A phenylalanine on a surface loop, beside a cluster of arginines and histidines, marked the binding site on the phosphohistidine phosphatase SixA from an unclassified Marinobacterium. All structures and binding changes described here came from computation, not laboratory measurement.

Target: MRILLMRHAEAAPGFPDESRRLTPYGEASLQNRPEGLQPFLDELTHIFVSPYQRTQQTLANLLPNREALLLDLITPEGEPEAVFNYLQSLPDESRVLLVTHMPLVGRLFSSLVEGESRFGVGFMPAQIEVVDCDLPAAGLGRSIAQFTHYP

Starting minibinder: QRLSEREKLRIFSDALDRLIRDGSSSLEELKAQFRELFGVDVEDLLPPGASAAEQLEFFRHQFEEDTPEEWIRHIEEARRARQ

Predicted structure:
Amino acid sequence: MRILLMRHAEAAPGFPDESRRLTPYGEASLQNRPEGLQPFLDELTHIFVSPYQRTQQTLANLLPNREALLLDLITPEGEPEAVFNYLQSLPDESRVLLVTHMPLVGRLFSSLVEGESRFGVGFMPAQIEVVDCDLPAAGLGRSIAQFTHYP
Amino acid sequence: QRLSEREKLRIFSDALDRLIRDGSSSLEELKAQFRELFGVDVEDLLPPGASAAEQLEFFRHQFEEDTPEEWIRHIEEARRARQ
């Protein structure tokens, strides 16, 4: 399985949290596709997005012509083990994009690659980490690429 | 001498942790420190008419979610909007 872990682009403060929207900076950053990212996006078989406004806006700017499934498991309070259990229900050769939030995205990466999910690593807004694994589980992932978005 | 915006954010984050965890913090104290460090009111970052509960939730959840670079941009935007 290949997993693209993406944090949403920069969002403005506001209320309620699920309705926070991207800033002009966040939208502009998604217009500048990093070199080498496109082949990974072209091979995607499954696209999942958190139901929050900022993650849905991020996907719409990144891949305007692709459909995604709303996935409640990848909201900010999500747990890495629950996400891994869900991903294990997919075909082994799946190419998956998860558009999610800090802290979960950092905990997912740390768990997959380092085997430890307590604190996770930081993600920049709209950052994508590409992880290969035979099985989506703690310590079984290998980071193969990283992409950042800037305006 | 002059504190960078990143140093101000670290100082505020530490103060937020102490005040909230010790149970001695008030929203007024947090807002006064935010204004002292950054020169803008927290209300300048939020939709007009944010309640006291919404402002406290901002400190507890939204402030810690974003990177320092994101907060520097939010604060700079608020400074610009006051002019």

That phenylalanine, target F15, initially lay against binder L46, E54, E57 and F58. Binder E65, D66 and E70 formed salt bridges in the cluster of target R7, R20 and R54, while helix 4 of the 83-residue binder covered target E10 and P13. Each trial mutated the parent, meaning the best design so far.

## Trial 1

For R to H at position 73, predicted affinity showed a large decline from the parent. In helix 4, R73 had formed a salt bridge with target E10 and packed against E10 and Y25. The variant could not be placed reliably, perhaps because the shorter, mostly neutral histidine could not maintain that pairing.

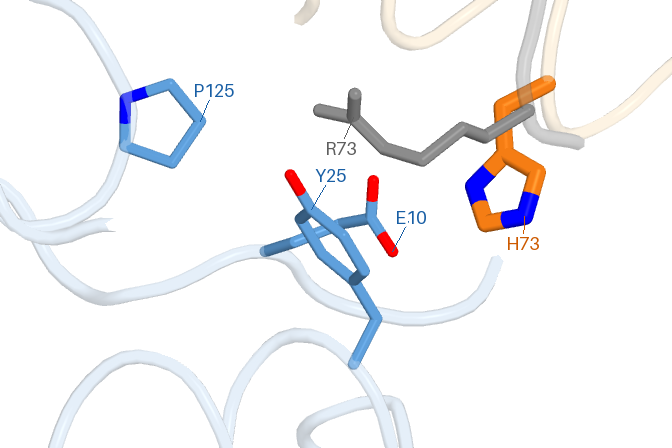
R to H at position 73 near target E10, Y25 and P125, with the old side chain gray, the new one orange and target residues blue. Only one of the repeated predictions is pictured each time, with dashes for its possible hydrogen bonds; some don't hold up in repeat predictions, and the text doesn't count them.

## Trial 2

Given F to M at position 58, E to R at 65 and R to Q at 73, the binder was predicted to bind far worse, and its pose was uncertain. F58 had rested on target P13 and F15. The charge reversal at 65 plausibly repelled target R20 and R54, and glutamine could not form a salt bridge with target E10.

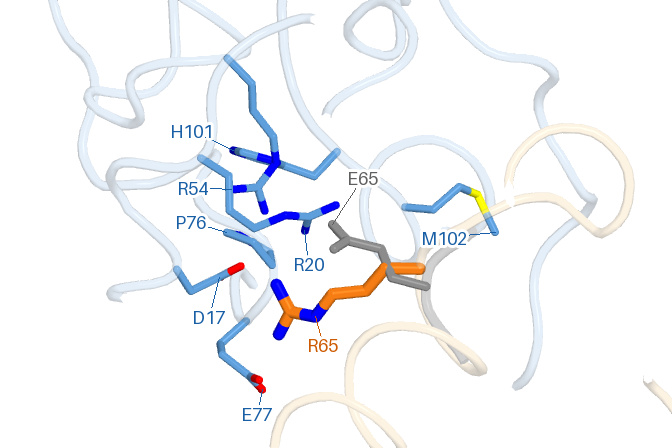
E to R at position 65, laid onto the earlier pose, near target R20, R54 and H101.

## Trial 3

With H to N at position 61, the modelled association seemed to hold. This helix 3 position had no stable contact, and asparagine only grazed target D17. Binder Q62 switched its hydrogen bond from the target G14 backbone to R20. The parent was retained.

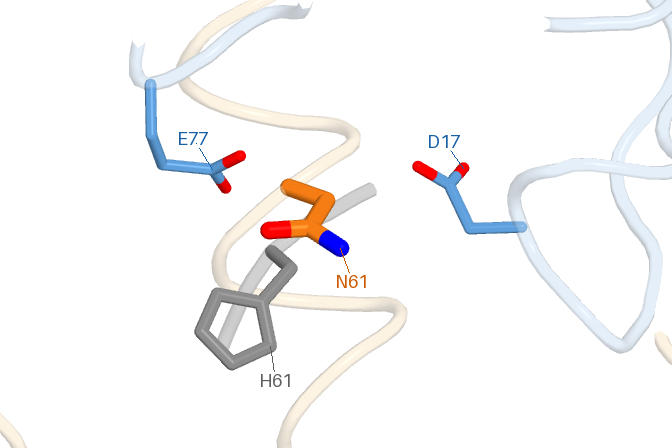
H to N at position 61 near target D17 and E77.

## Trial 4

For S to T at position 51, E to D at 54, H to N at 61 and E to R at 64, predicted affinity improved, and the variant became the parent. Loop position 51 stayed clear of the target, D54 kept the contact with target F15, and N61 again brushed target D17. On helix 3, R64 formed a salt bridge with target E77 where glutamate had made no steady contact. That pairing was a plausible contributor, though it was not tested alone.

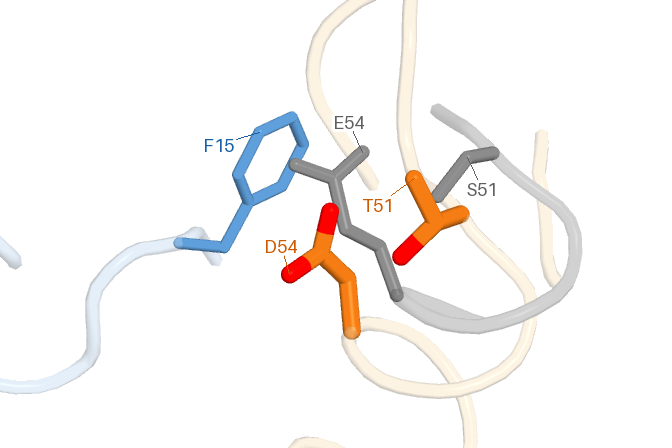
E to D at position 54 and S to T at 51 near target F15.

## Trial 5

Given Q to M at position 62, the binder was expected to bind better, and the mutation was carried forward. Methionine gave up the glutamine's hydrogen bond to target R20 and made no lasting contact itself. Binder E65 gained a hydrogen bond to target H101, so the benefit may have been indirect.

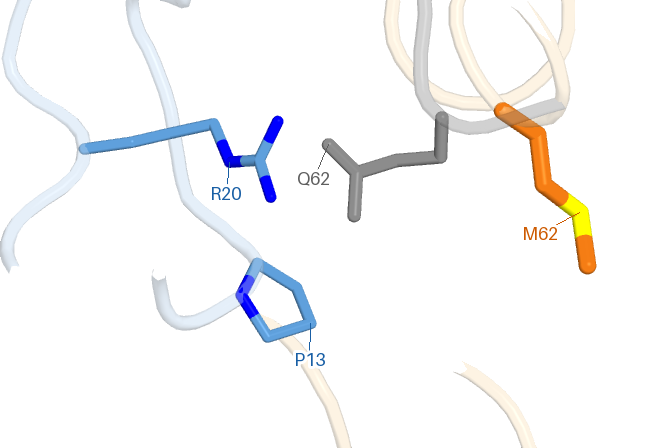
Q to M at position 62 near target P13 and R20.

## Trial 6

With L to Y at position 46, R to Y at 64, E to D at 65 and E to F at 70, the modelled association seemed to deteriorate sharply, leaving no dependable pose. L46 had lain against target P13 and G14. Aromatic rings could not replace the salt bridges from R64 to target D17 and E77 or from E70 to target R7. Position 65 kept its charge, and individual effects were unresolved.

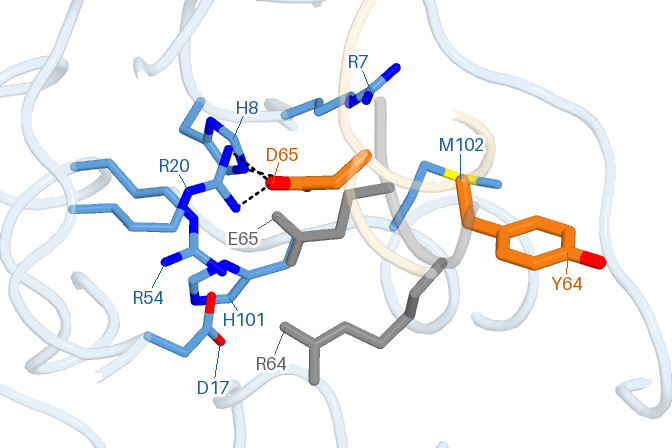
E to D at position 65 and R to Y at 64 near target H8, D17, R20 and R54.

## Trial 7

For D to P at position 41, A to L at 50, F to A at 58 and E to D at 65, predicted affinity stayed close to that of the parent, which was kept. Loop position 41 remained outside the interface, while L50 and A58 both packed against target F15. D65 paired with target R7 and R54 instead of R20 and R54, and still hydrogen-bonded to target H8. A shorter acid thus appeared workable in this combination.

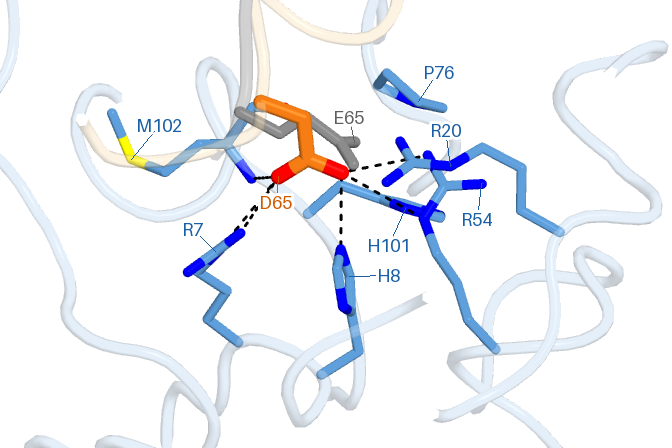
E to D at position 65 near target R7, H8, R20 and R54.

## Trial 8

Given D to E at position 17, the binder was predicted to bind much as before. Neither acid at this helix 1 position engaged the target. Binder E65 lost its salt bridge to target R20 without evident cost, and the parent stood.

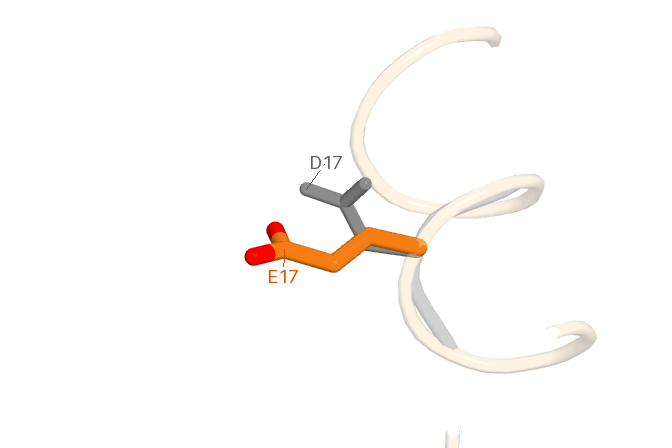
D to E at binder position 17, with no target residue close enough to draw.

## Trial 9

With L to F at position 27, the modelled association seemed to weaken greatly. Neither side chain at this helix 2 position contacted the target. Binder W71 came away from target P13, but the contacts did not explain so large a drop.

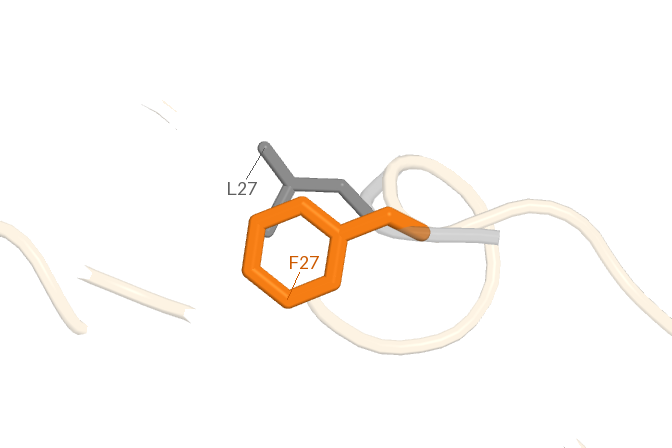
L to F at position 27, with no target residue close enough to draw.

## Trial 10

For G to P at position 49, A to N at 50, D to A at 54 and E to D at 70, predicted affinity fell steeply, and the binder's placement was unresolved. G49 had skimmed target F15, and A50 and D54 had packed against it. Proline may have strained the loop, or the shorter acid at 70 may have fallen short of target R7.

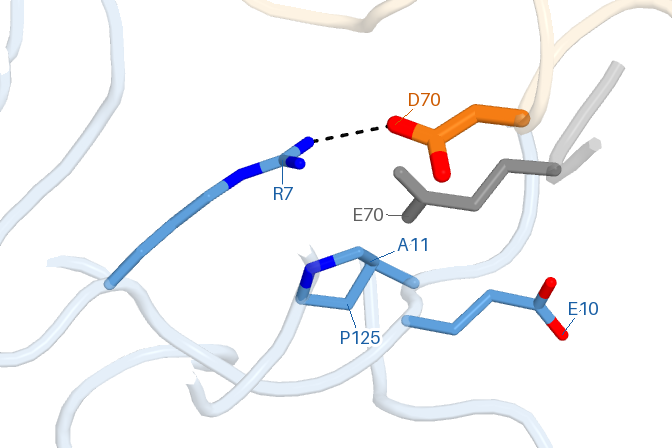
E to D at position 70 near target R7, E10 and P125.

## Trial 11

Given R to N at position 64, D to N at 66, E to T at 70 and R to F at 73, the binder was expected to bind far worse. No credible pose emerged. Every mutation neutralized a residue that had formed a salt bridge: 64 with target D17 and E77, 66 with R7 and R20, 70 with R7, and 73 with E10. Lost charge complementarity was the likely cause.

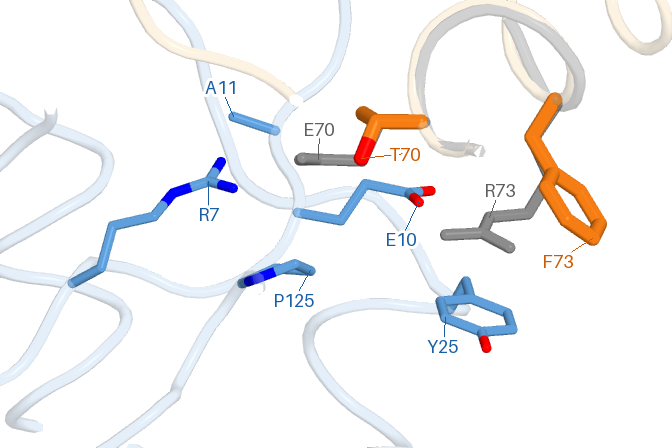
E to T at position 70 and R to F at 73, laid onto the earlier pose, near target R7, E10 and Y25.

## Trial 12

With L to W at position 45, E to W at 65, T to D at 67 and R to Y at 73, the modelled association seemed to deteriorate severely, and no pose could be trusted. L45 had rested on target P13, and T67 had sat lightly against target R7 and F123 to P125. Bulky aromatics at 65 and 73 probably suited their charged surroundings poorly, although neither was isolated.

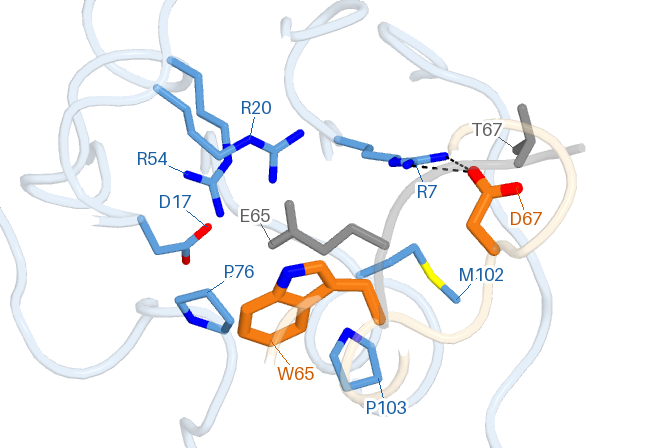
E to W at position 65 and T to D at 67 near target R7, R20, R54 and M102.

## Trial 13

For D to N at position 54, E to V at 65 and W to I at 71, predicted affinity dropped far below the parent's. N54 still touched target F15, but I71 lost the tryptophan's contact with target P13. V65 made only a backbone hydrogen bond to target R7. Lacking a carboxylate, it could not keep the bonds to target H8, H101, R20 and R54, a likely part of the decline.

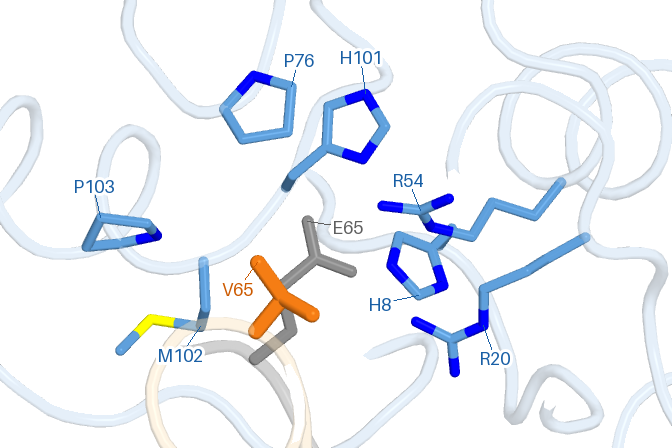
E to V at position 65 near target H8, R20, R54 and H101.

## Trial 14

Given Q to H at position 33, D to W at 66 and H to Q at 74, the binder was predicted to bind much worse. Position 33 in helix 2 stayed out of contact, and Q74 lost the histidine's contacts with target E10, A11 and P13. In the loop before helix 4, W66 packed on target P13, an apparently poor exchange for the aspartate's salt bridges to target R7 and R20.

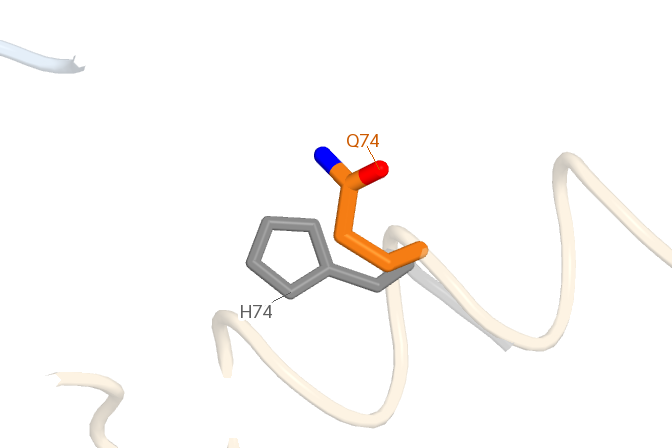
H to Q at position 74, with the old binder laid onto the new pose and no target residue close enough to draw.

## Trial 15

With L to F at position 27, A to L at 50 and F to A at 58, the modelled association seemed to improve, and the variant became the parent. L50 offered target F15 a larger nonpolar side chain. A58 also packed on F15, whereas F58 had only grazed target P13, and the smaller residue may have let helix 3 settle closer. Binder E57, N61 and M62 gained contacts with target F15, D17 and P13, respectively.

F27 still made no contact and had been strongly unfavorable alone, while the other mutations had appeared in the neutral trial 7. The gain therefore seemed to depend on the combination.

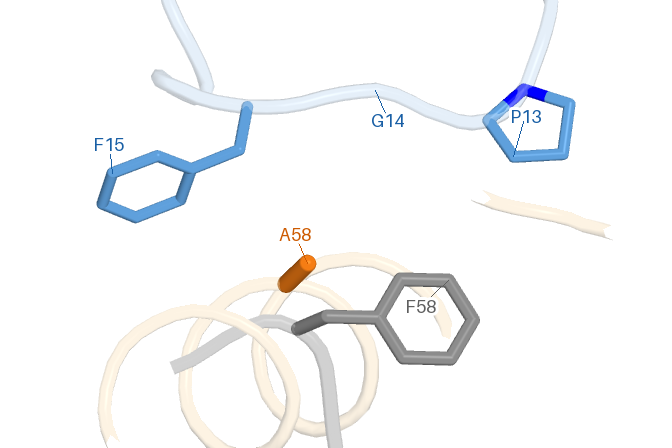
F to A at position 58 near target P13, G14 and F15.

## Trial 16

For D to V at position 54, M to I at 62 and E to Y at 65, predicted affinity showed a large decline. V54 stayed on target F15, and I62 touched target R20 as well as P13. Y65 packed against target M102 and P103 but lost the bonds to H8, R20 and R54, again suggesting that packing could not replace the acid. Binder R64 also parted from target E77.

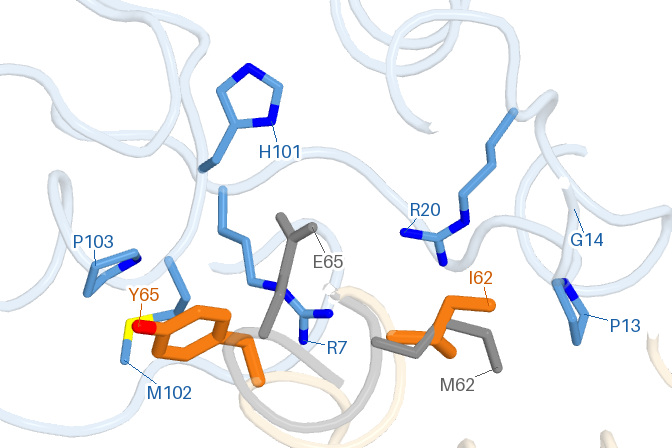
E to Y at position 65 and M to I at 62 near target P13, R20, M102 and P103.

## Trial 17

Given H to A at position 74, the binder was expected to bind no differently, and the parent was retained. Alanine preserved the contact with target P13, so the histidine ring appeared dispensable in this design.

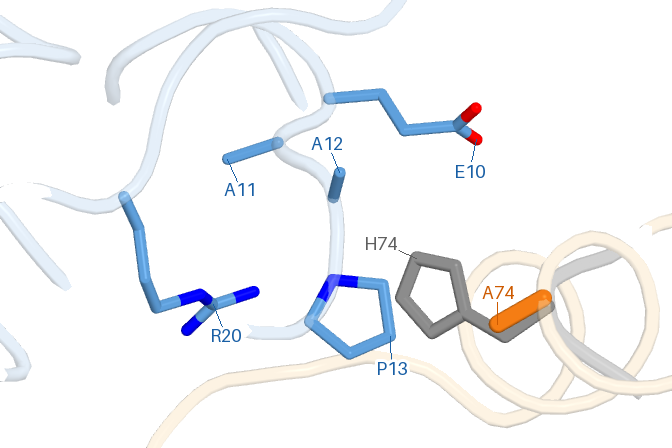
H to A at position 74 near target E10, A11, A12 and P13.

## Trial 18

With L to N at position 45, N to D at 61, R to L at 64 and D to Q at 66, the modelled association seemed to worsen markedly, with no well-defined pose. The mutations made a contact with target P13 polar, put an acid where N61 had touched target D17, and removed the charges paired with target E77, R7 and R20. Any of these could have contributed.

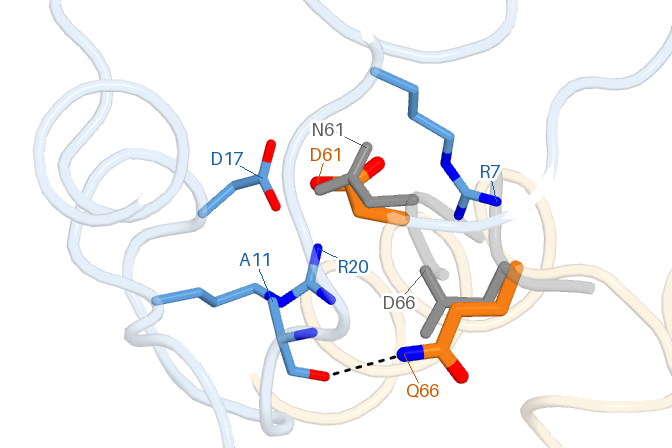
D to Q at position 66 and N to D at 61 near target R7, D17 and R20.

## Trial 19

For A to Q at position 58, predicted affinity showed essentially no departure from the parent's. Glutamine kept the contact with target F15 and added hydrogen bonds to target D17 and the G14 backbone. Binder L45 and E57 lost their packing, which may have offset those gains. The mutation was not adopted.

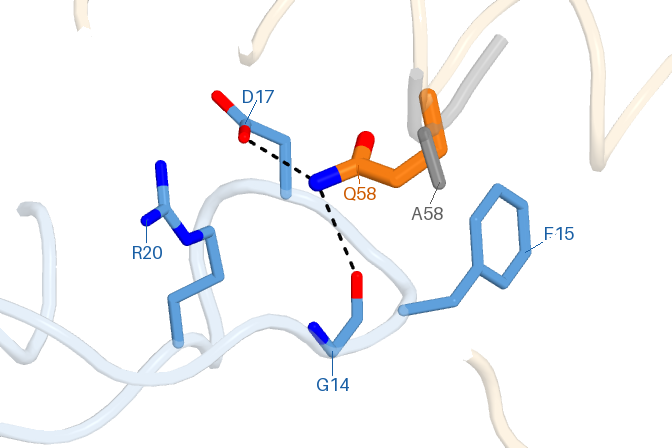
A to Q at position 58 near target G14, F15, D17 and R20.

## Final design and target preferences

The best design came from trial 15 and carried F27, L50, T51, D54, A58, N61, M62 and R64. Its interface was modelled with confidence, and it was predicted to bind far better than the starting design.

Final sequence: QRLSEREKLRIFSDALDRLIRDGSSSFEELKAQFRELFGVDVEDLLPPGLTAADQLEAFRNMFREDTPEEWIRHIEEARRARQ

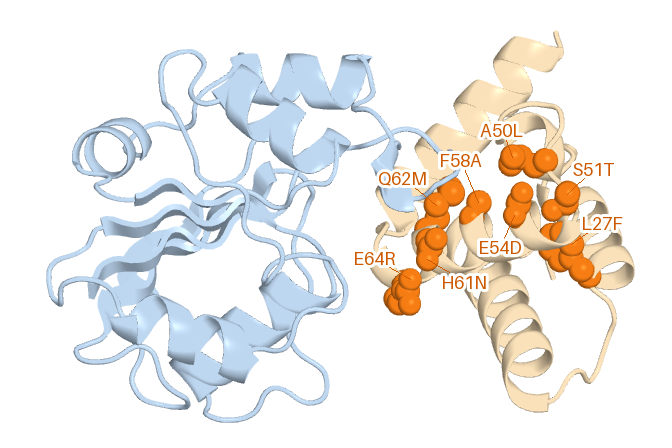
The final complex, with the target pale blue, the binder pale orange and side chains that differ from the start as orange spheres.

The predictions favored acids at binder positions 65, 66 and 70, facing target R7, R20 and R54, with E65 also reaching target H8 and M102. They favored arginines at 73 and 64, opposite target E10 and E77. Only position 73 among these was tested alone, so the other preferences were inferred from combined mutations.

Around the target loop from P13 to F15, the predictions favored close packing by binder L45, P47, L50, D54, E57, A58 and M62. Position 58 also accepted glutamine, and position 74 accepted alanine. They disfavored neutralizing or reversing the paired charges, replacing them with aromatics, and introducing F27 without the accompanying mutations at 50 and 58.